Client: Which surface of the target does this nanobody cover?

Consultant: A largely helical face, with adjoining loops, of the ubiquinone/menaquinone biosynthesis C-methyltransferase UbiE from Bacteroidales. All structures and binding outcomes here are computed, and none has been measured.

Client: Here is the target sequence: MNTENKLIVDFDFQLVINFFAGISSQGPGGEKETLRALSFLDNTSSKIKIADLGCGTGKQTEIIASNIDCEITAVDIAPKMIEGLNKRIKKKNLTNKVKGLVASMCELPFKKNEFDVIWAEGSIYHIGFEKGLKEWKQYLKPNGYMAITECCWLSNQRPKDSSFITENVSEIDMISTKLKIIEDCGYKPIAHFILPEYTWIENYYSIAKPRLQPFLQENNYSLAAKDFVERMEQEIEYYQTNKEYFGYVFFIFKNI

And the starting nanobody: QVQLQESGGGLVQAGGSLRLSCTTSGRIYTGSIISWFRQAPGEEREFVGAITGSGTSADYADSVKGRFTISRDNAKNTFYLQMNSLKTEDTAVYYCAALVIIWENRFYREVYWGQGTQVTVSS

In silico complex, binder last:
Amino acid sequence: MNTENKLIVDFDFQLVINFFAGISSQGPGGEKETLRALSFLDNTSSKIKIADLGCGTGKQTEIIASNIDCEITAVDIAPKMIEGLNKRIKKKNLTNKVKGLVASMCELPFKKNEFDVIWAEGSIYHIGFEKGLKEWKQYLKPNGYMAITECCWLSNQRPKDSSFITENVSEIDMISTKLKIIEDCGYKPIAHFILPEYTWIENYYSIAKPRLQPFLQENNYSLAAKDFVERMEQEIEYYQTNKEYFGYVFFIFKNI
Amino acid sequence: QVQLQESGGGLVQAGGSLRLSCTTSGRIYTGSIISWFRQAPGEEREFVGAITGSGTSADYADSVKGRFTISRDNAKNTFYLQMNSLKTEDTAVYYCAALVIIWENRFYREVYWGQGTQVTVSS
């Protein structure tokens, strides 16, 4: 760890973790969308093994475990996210189906061909879309499935000011480009669909926004906390203005 | 790659004013936190102040509060340290630093430093 970097801005990585671990949602998503993605899997008639990579506090993990006969290894790099997952799983009586694991999705302690399904809602960007598809393939059984969400342009149209999104989502590209990458990595596309606006507004921003002012108070209005809040407010405003141009897309595809 | 270059240093009499500039080359995100530091001979590098990515919030060391102001012009990729009511103890090499936050790697921050510019305050 570079001590000089921490002292320069007094920024603490834990500050971002504390914010997101303290709310029920860490990004765009919804129960209906998770269930729809599950409906494209044809291997759920018997017990299957699932890896949920970048699980956060496990909202999608709970949905999956409640709806199919499965064993889930839910992975996040942040211990506080796994603590939230474990509380959620215990409260729902799912401890026999879900195991939390603190690990990096870039260095997973999995065996080859271990999983029937690899799941990543809003998290593959931490390793990179193509890189994740290539590296995670070894852990997925032949004929196993991946289900992931990824930020995409929804058409050829662009907002007047696209620099904000392209600077913050460097891999943003068209749905067709993502499908080609999926095919080039040795997968067969099965389905894709666009996440509707409520998965951003109602299920994410409406939950995060009321937390911003308390977050400042809890962190004594430090410059780092102010910078984070300013970034979140900018993101929310940008989405509300430009939501017709980009969004999350669920991709479901099969390992060949 | 982000590269930083300070300018505007020089000799100034106590009580005077000086404005330092920090010009960036390469890509810089609108969300980069810009900080100013200074180092006098034989001393450790000292925090002077910082400004948030949006430019709406700034923080300063107690020794310079009320005398120094940080501002940014994101359109020109240029950042400023306005130094007023200068004192002999403000004599130092001044450095700008950019803390670049990459949205994709929210768990990872990079810090870029300039080469420094000398400010000498004479009595």

How do they meet?

Consultant: Numbering runs sequentially along each chain, without an antibody scheme. The binder's CDR1 reaches target E167 and R231, and CDR2 lies along the helix carrying L223, K226, D227 and E230. CDR3 spans hydrophobic residues near the target's N-terminus and the stretch around N168.

Client: How does T56K in CDR2 compare with the start?

Consultant: It is predicted to outperform it. Binder T56 hydrogen-bonds to target E230, whereas the lysine rests against that glutamate. A positive charge near the carboxylate plausibly helps, although no salt bridge appears. This mutant becomes the baseline, the design on which further substitutions are made.

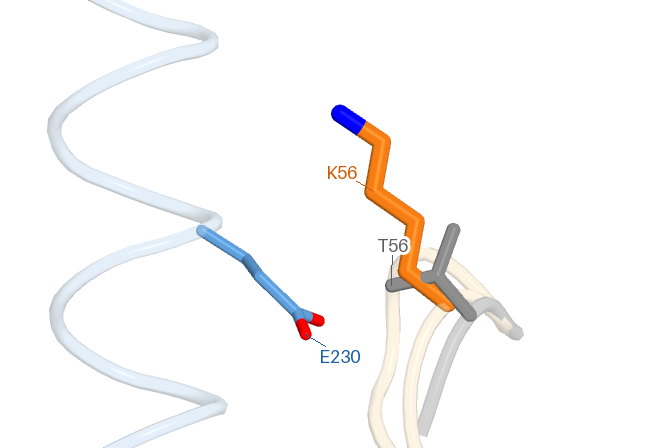
T56K beside target E230, with the old side chain gray, the new one orange and target residues blue. Throughout, dashed lines are the polar contacts of just the one model drawn; the text follows the consensus of the predictions, so the two can differ.

Client: Is A50I in CDR2 favourable or unfavourable for binding?

Consultant: Neither; it looks neutral in the predictions. Binder A50 only grazes target L223, and isoleucine reaches far enough to sit against it. The fuller hydrophobic contact brings no clear benefit, so A50 stays.

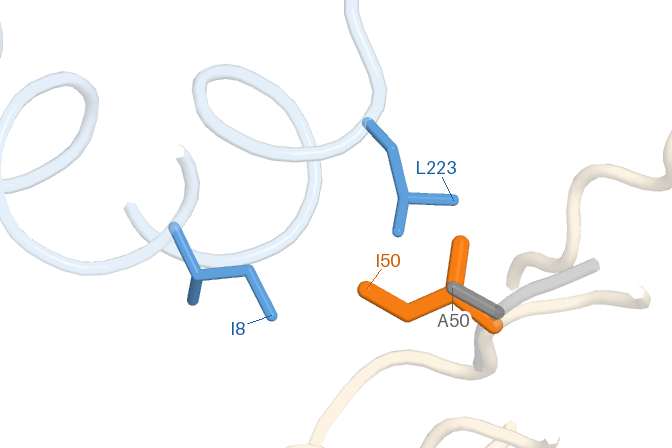
A50I with target I8 and L223.

Client: Is T52N, also in CDR2, bad news?

Consultant: Yes, predicted binding is far worse. Asparagine retains a hydrogen bond to target E230 but loses threonine's close fit against E230 and K226. Nearby, binder K56 loses E230, and S57 loses both K226 and its bond to E230. The compact, branched threonine seems to seat this whole loop on the helix, and it stays.

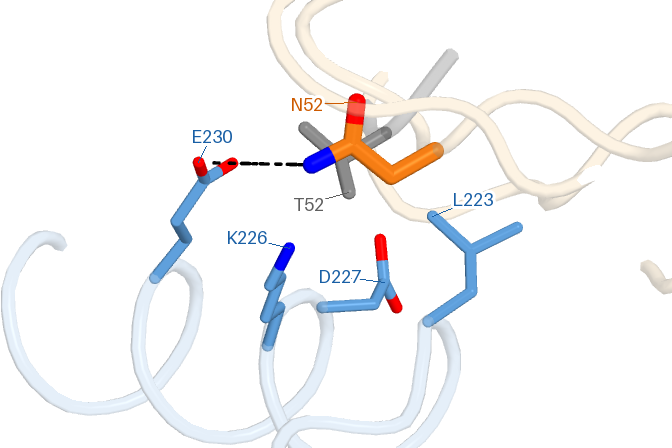
T52N with target L223, K226, D227 and E230.

Client: What is the effect of F107Y in CDR3?

Consultant: Neutral, as modelled. Phenylalanine touches target F13 and I77, while tyrosine keeps only F13. Elsewhere, binder R27 gains a salt bridge to target E167. The added hydroxyl appears tolerated without offering an advantage, and the baseline is unchanged.

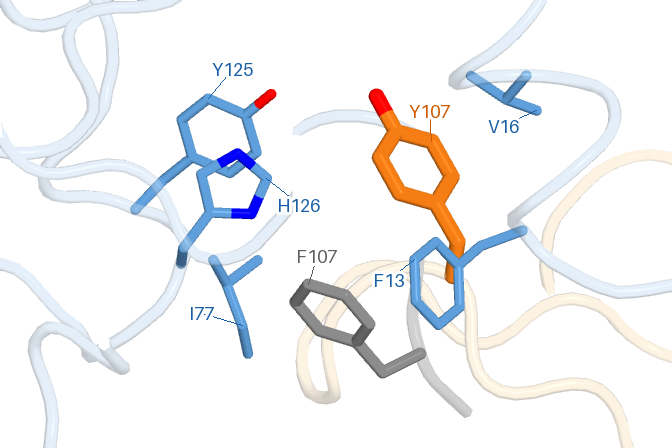
F107Y among target F13, V16, I77, Y125 and H126.

Client: Is I102T in CDR3 harmful or helpful to the complex?

Consultant: Helpful, by prediction. Isoleucine has no persistent target contact, but threonine settles against target N168. Its binder neighbours gain too: I101 makes a backbone hydrogen bond to target R231, and W103 meets target F164 and I165. A smaller, polar residue may let the loop lie closer to this polar patch. I102T joins T56K in the baseline.

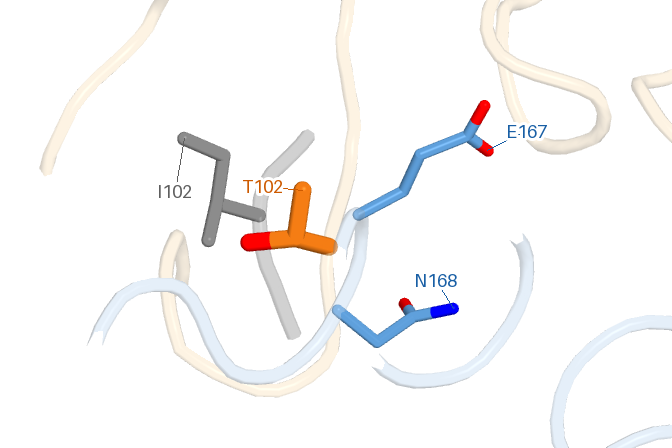
I102T near target E167 and N168, with the old binder laid onto the new pose.

Client: Would you label T102R a gain, a loss or neutral?

Consultant: Neutral for computed binding. Arginine still lies against target N168 and adds a hydrogen bond to the backbone of E167, while binder T30 loses its backbone bond to E167. Since so long a residue matches threonine, polarity may matter more than size here. T102 remains.

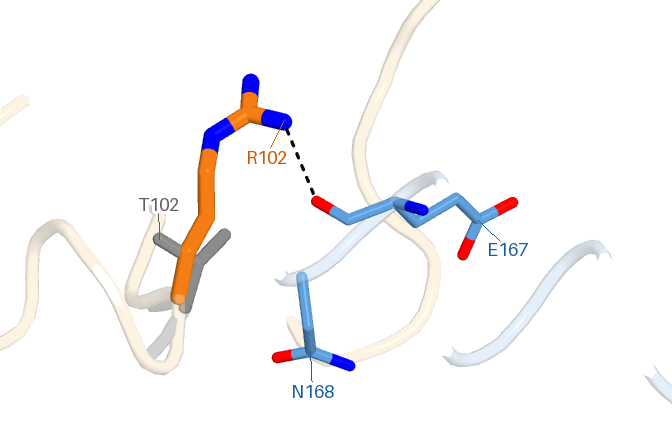
T102R beside target E167 and N168.

Client: How does A58G in CDR2 measure up to the baseline?

Consultant: It is expected to match it. Both alanine and glycine merely brush target L223, so the methyl group probably contributes little to the interface. The baseline keeps A58.

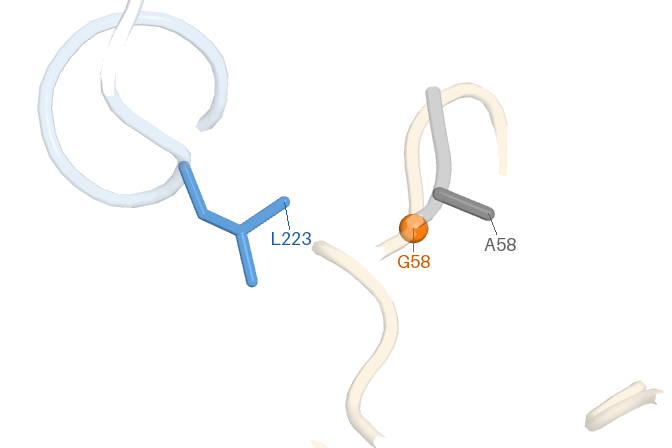
A58G near target L223.

Client: Is R106Y in CDR3 favourable or unfavourable?

Consultant: Neither, according to the predictions. Arginine lies against target V16 and F20. Tyrosine keeps V16 and exchanges F20 for F228 and R231. Either an arginine's aliphatic stem or an aromatic ring can apparently cover this largely hydrophobic area. R106 stays.

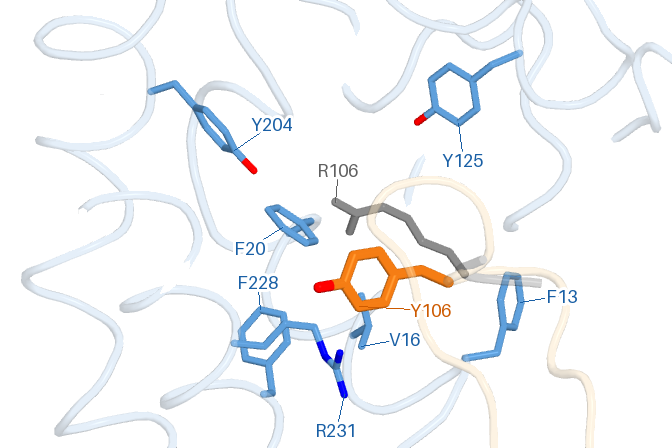
R106Y with surrounding target residues, including V16, F20, F228 and R231.

Client: Is Y29W in CDR1 bad news for binding?

Consultant: No, the prediction is neither good nor bad. Tyrosine leans on target E167, whereas the bulkier tryptophan hardly reaches it. That loosening has little cost, which suggests the ring's contact is a minor one. The substitution is not carried forward.

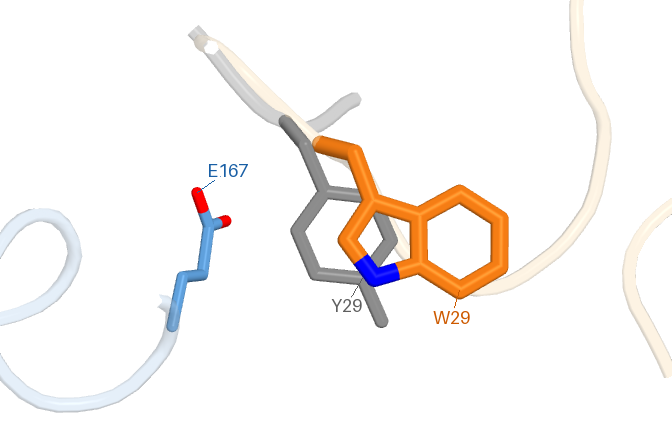
Y29W beside target E167.

Client: What is the effect of E104D in CDR3?

Consultant: Neutral in the modelled complex. Aspartate preserves glutamate's hydrogen bonds to the side chain and backbone of target S170, along with its contacts to Y125 and V169. At target N168, packing gives way to a bond between backbones. Either acid seems able to satisfy this loop, and E104 is retained.

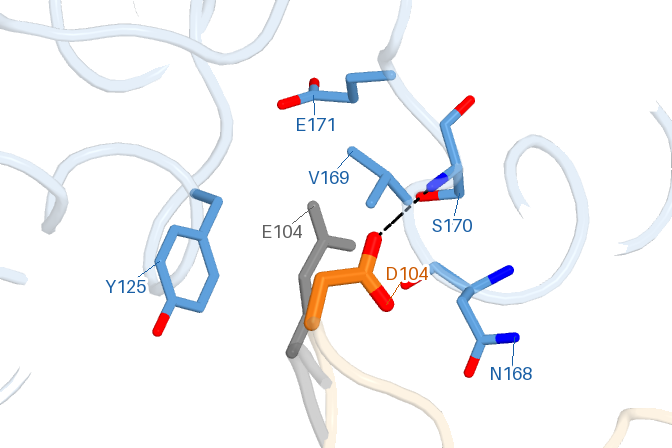
E104D with target Y125, N168, V169, S170 and E171.

Client: Does G31A in CDR1 harm or help?

Consultant: Neither; it is computed to be roughly neutral. This position hydrogen-bonds to target R231 through its backbone, which alanine also does. There appears to be room for a methyl group but no reward for it, so G31 stays.

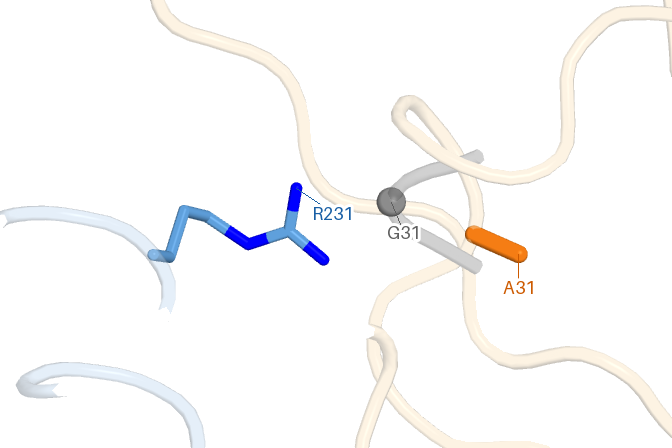
G31A beside target R231.

Client: Gain, loss or neutral for N105S in CDR3?

Consultant: A neutral prediction. Neither asparagine nor serine keeps up any contact with the target, so exchanging these small polar residues probably leaves the interface much as it is. The baseline stands.

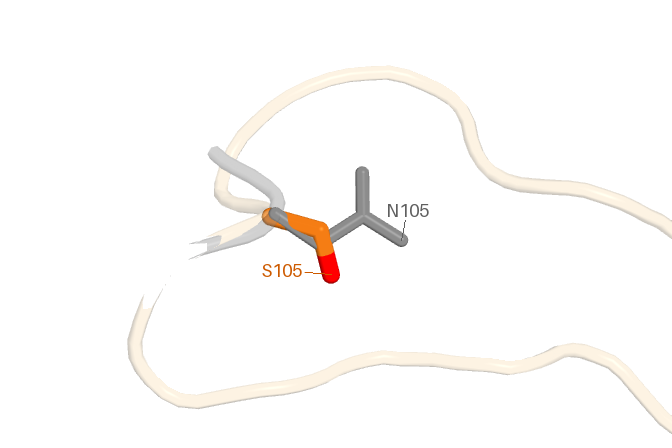
N105S, with no target residue close enough to be drawn.

Client: How does the CDR1 mutant R27S compare with the baseline?

Consultant: The two are predicted to be about level. Arginine forms a salt bridge with target E167, and serine has no lasting contact there. The bridge may be worth little because water competes for both charges, though the contacts alone do not settle that. R27 is kept.

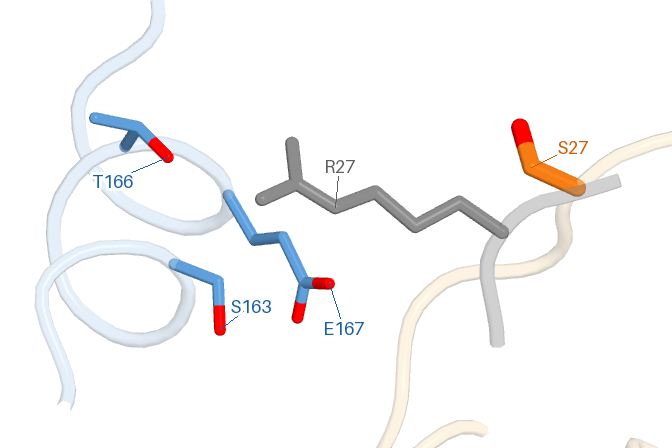
R27S with target S163, T166 and E167.

Client: Would S57R in CDR2 be favourable or unfavourable?

Consultant: Strongly unfavourable for predicted binding. Serine sits against target K226 and hydrogen-bonds to E230. Arginine reaches L223, but gives up that bond and brings its positive charge close to K226. Binder T52 also loses its hold on E230. Repulsion and bulk probably combine to disrupt the network around the glutamate, so S57 stays.

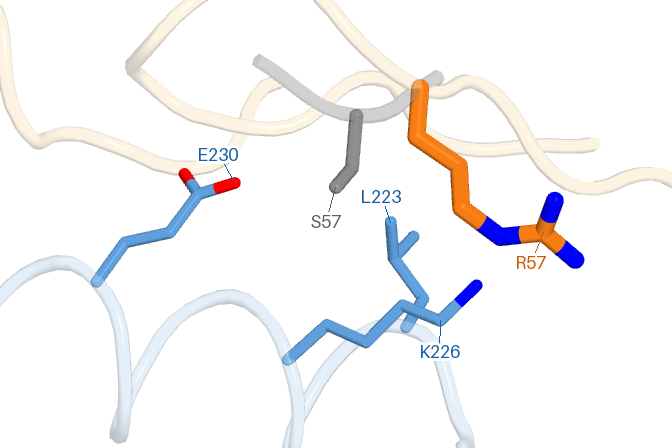
S57R with target L223, K226 and E230.

Client: Is it bad news to combine T52Y in CDR2 with I101M in CDR3?

Consultant: Yes, this mutant is expected to bind far worse. Tyrosine touches target L223, A224 and D227 but abandons E230, as does binder K56. Methionine stays against target R231 without isoleucine's backbone hydrogen bond. The T52N result makes position 52 a reasonable suspect, but these substitutions come together and the blame cannot be divided. Neither is kept.

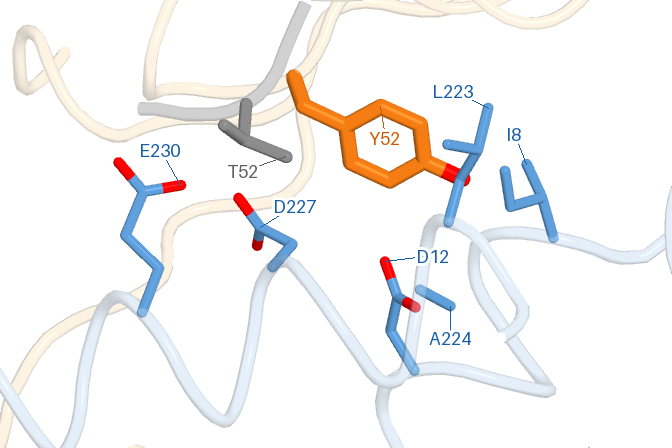
T52Y with nearby target residues, including L223, A224, D227 and E230.

Client: What is the effect of F107Y together with R109G, both in CDR3?

Consultant: Positive, in the predictions. In this baseline, binder F107 contacts target I17 and H126, whereas tyrosine nestles among V16, I17, F20 and M81. Binder R109 has a salt bridge to target D10 and hydrogen bonds to the backbones of D10 and F11. Glycine gives these up and only skims F13. Binder R106 also gains a hydrogen bond to target Y204.

Glycine may free the loop to seat the ring in the hydrophobic patch. F107Y alone looks neutral on an earlier baseline, but R109G never appears alone, so the benefit could come from the glycine or from the pairing. Both are carried forward.

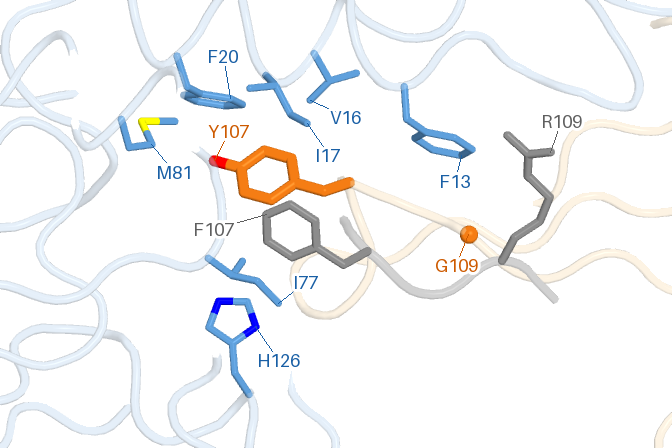
F107Y and R109G with target residues including F13, V16, I17, F20, M81 and H126.

Client: Which design is best overall?

Consultant: The one carrying T56K, I102T, F107Y and R109G. It is predicted to bind far better than the start, with a confidently modelled interface.

Its sequence is: QVQLQESGGGLVQAGGSLRLSCTTSGRIYTGSIISWFRQAPGEEREFVGAITGSGKSADYADSVKGRFTISRDNAKNTFYLQMNSLKTEDTAVYYCAALVITWENRYYGEVYWGQGTQVTVSS

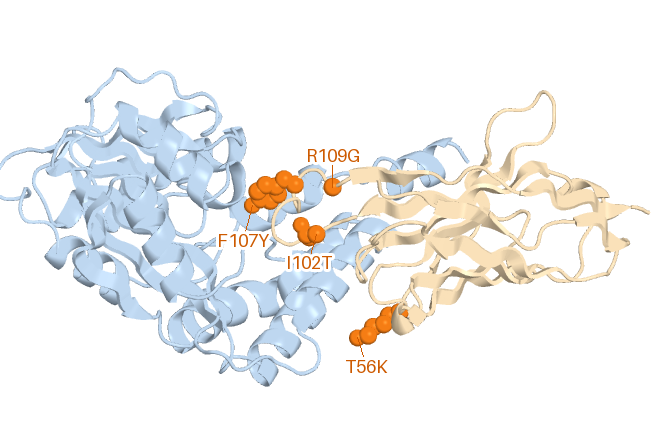
The whole final complex, with the target pale blue, the binder pale orange and side chains that differ from the start as orange spheres.

Client: So what does this target want from a binder?

Consultant: The predictions favour small hydroxyl side chains around target E230, supplied by binder T52, S54 and S57, with a lysine alongside at position 56. In CDR3 they favour a polar residue at 102, beside target N168, and accept either acid at 104 to bond with target S170. They also favour tyrosine at 107 paired with glycine at 109, with the ring against target V16, I17, F20 and M81.

Binder I101 holds target R231, and W103 fits among target F164, I165, V169 and F246. Both look central in the structure, although no mutant isolates either. Binder positions 27, 29, 31, 50, 58, 105 and 106 tolerate the substitutions tried without a clear gain.

The predictions argue against replacing T52 with asparagine, probably against a large ring there too, and against a bulky positive residue at 57, next to target K226. Every large predicted loss comes with CDR2 losing contacts to target E230, so that network is the first thing to preserve.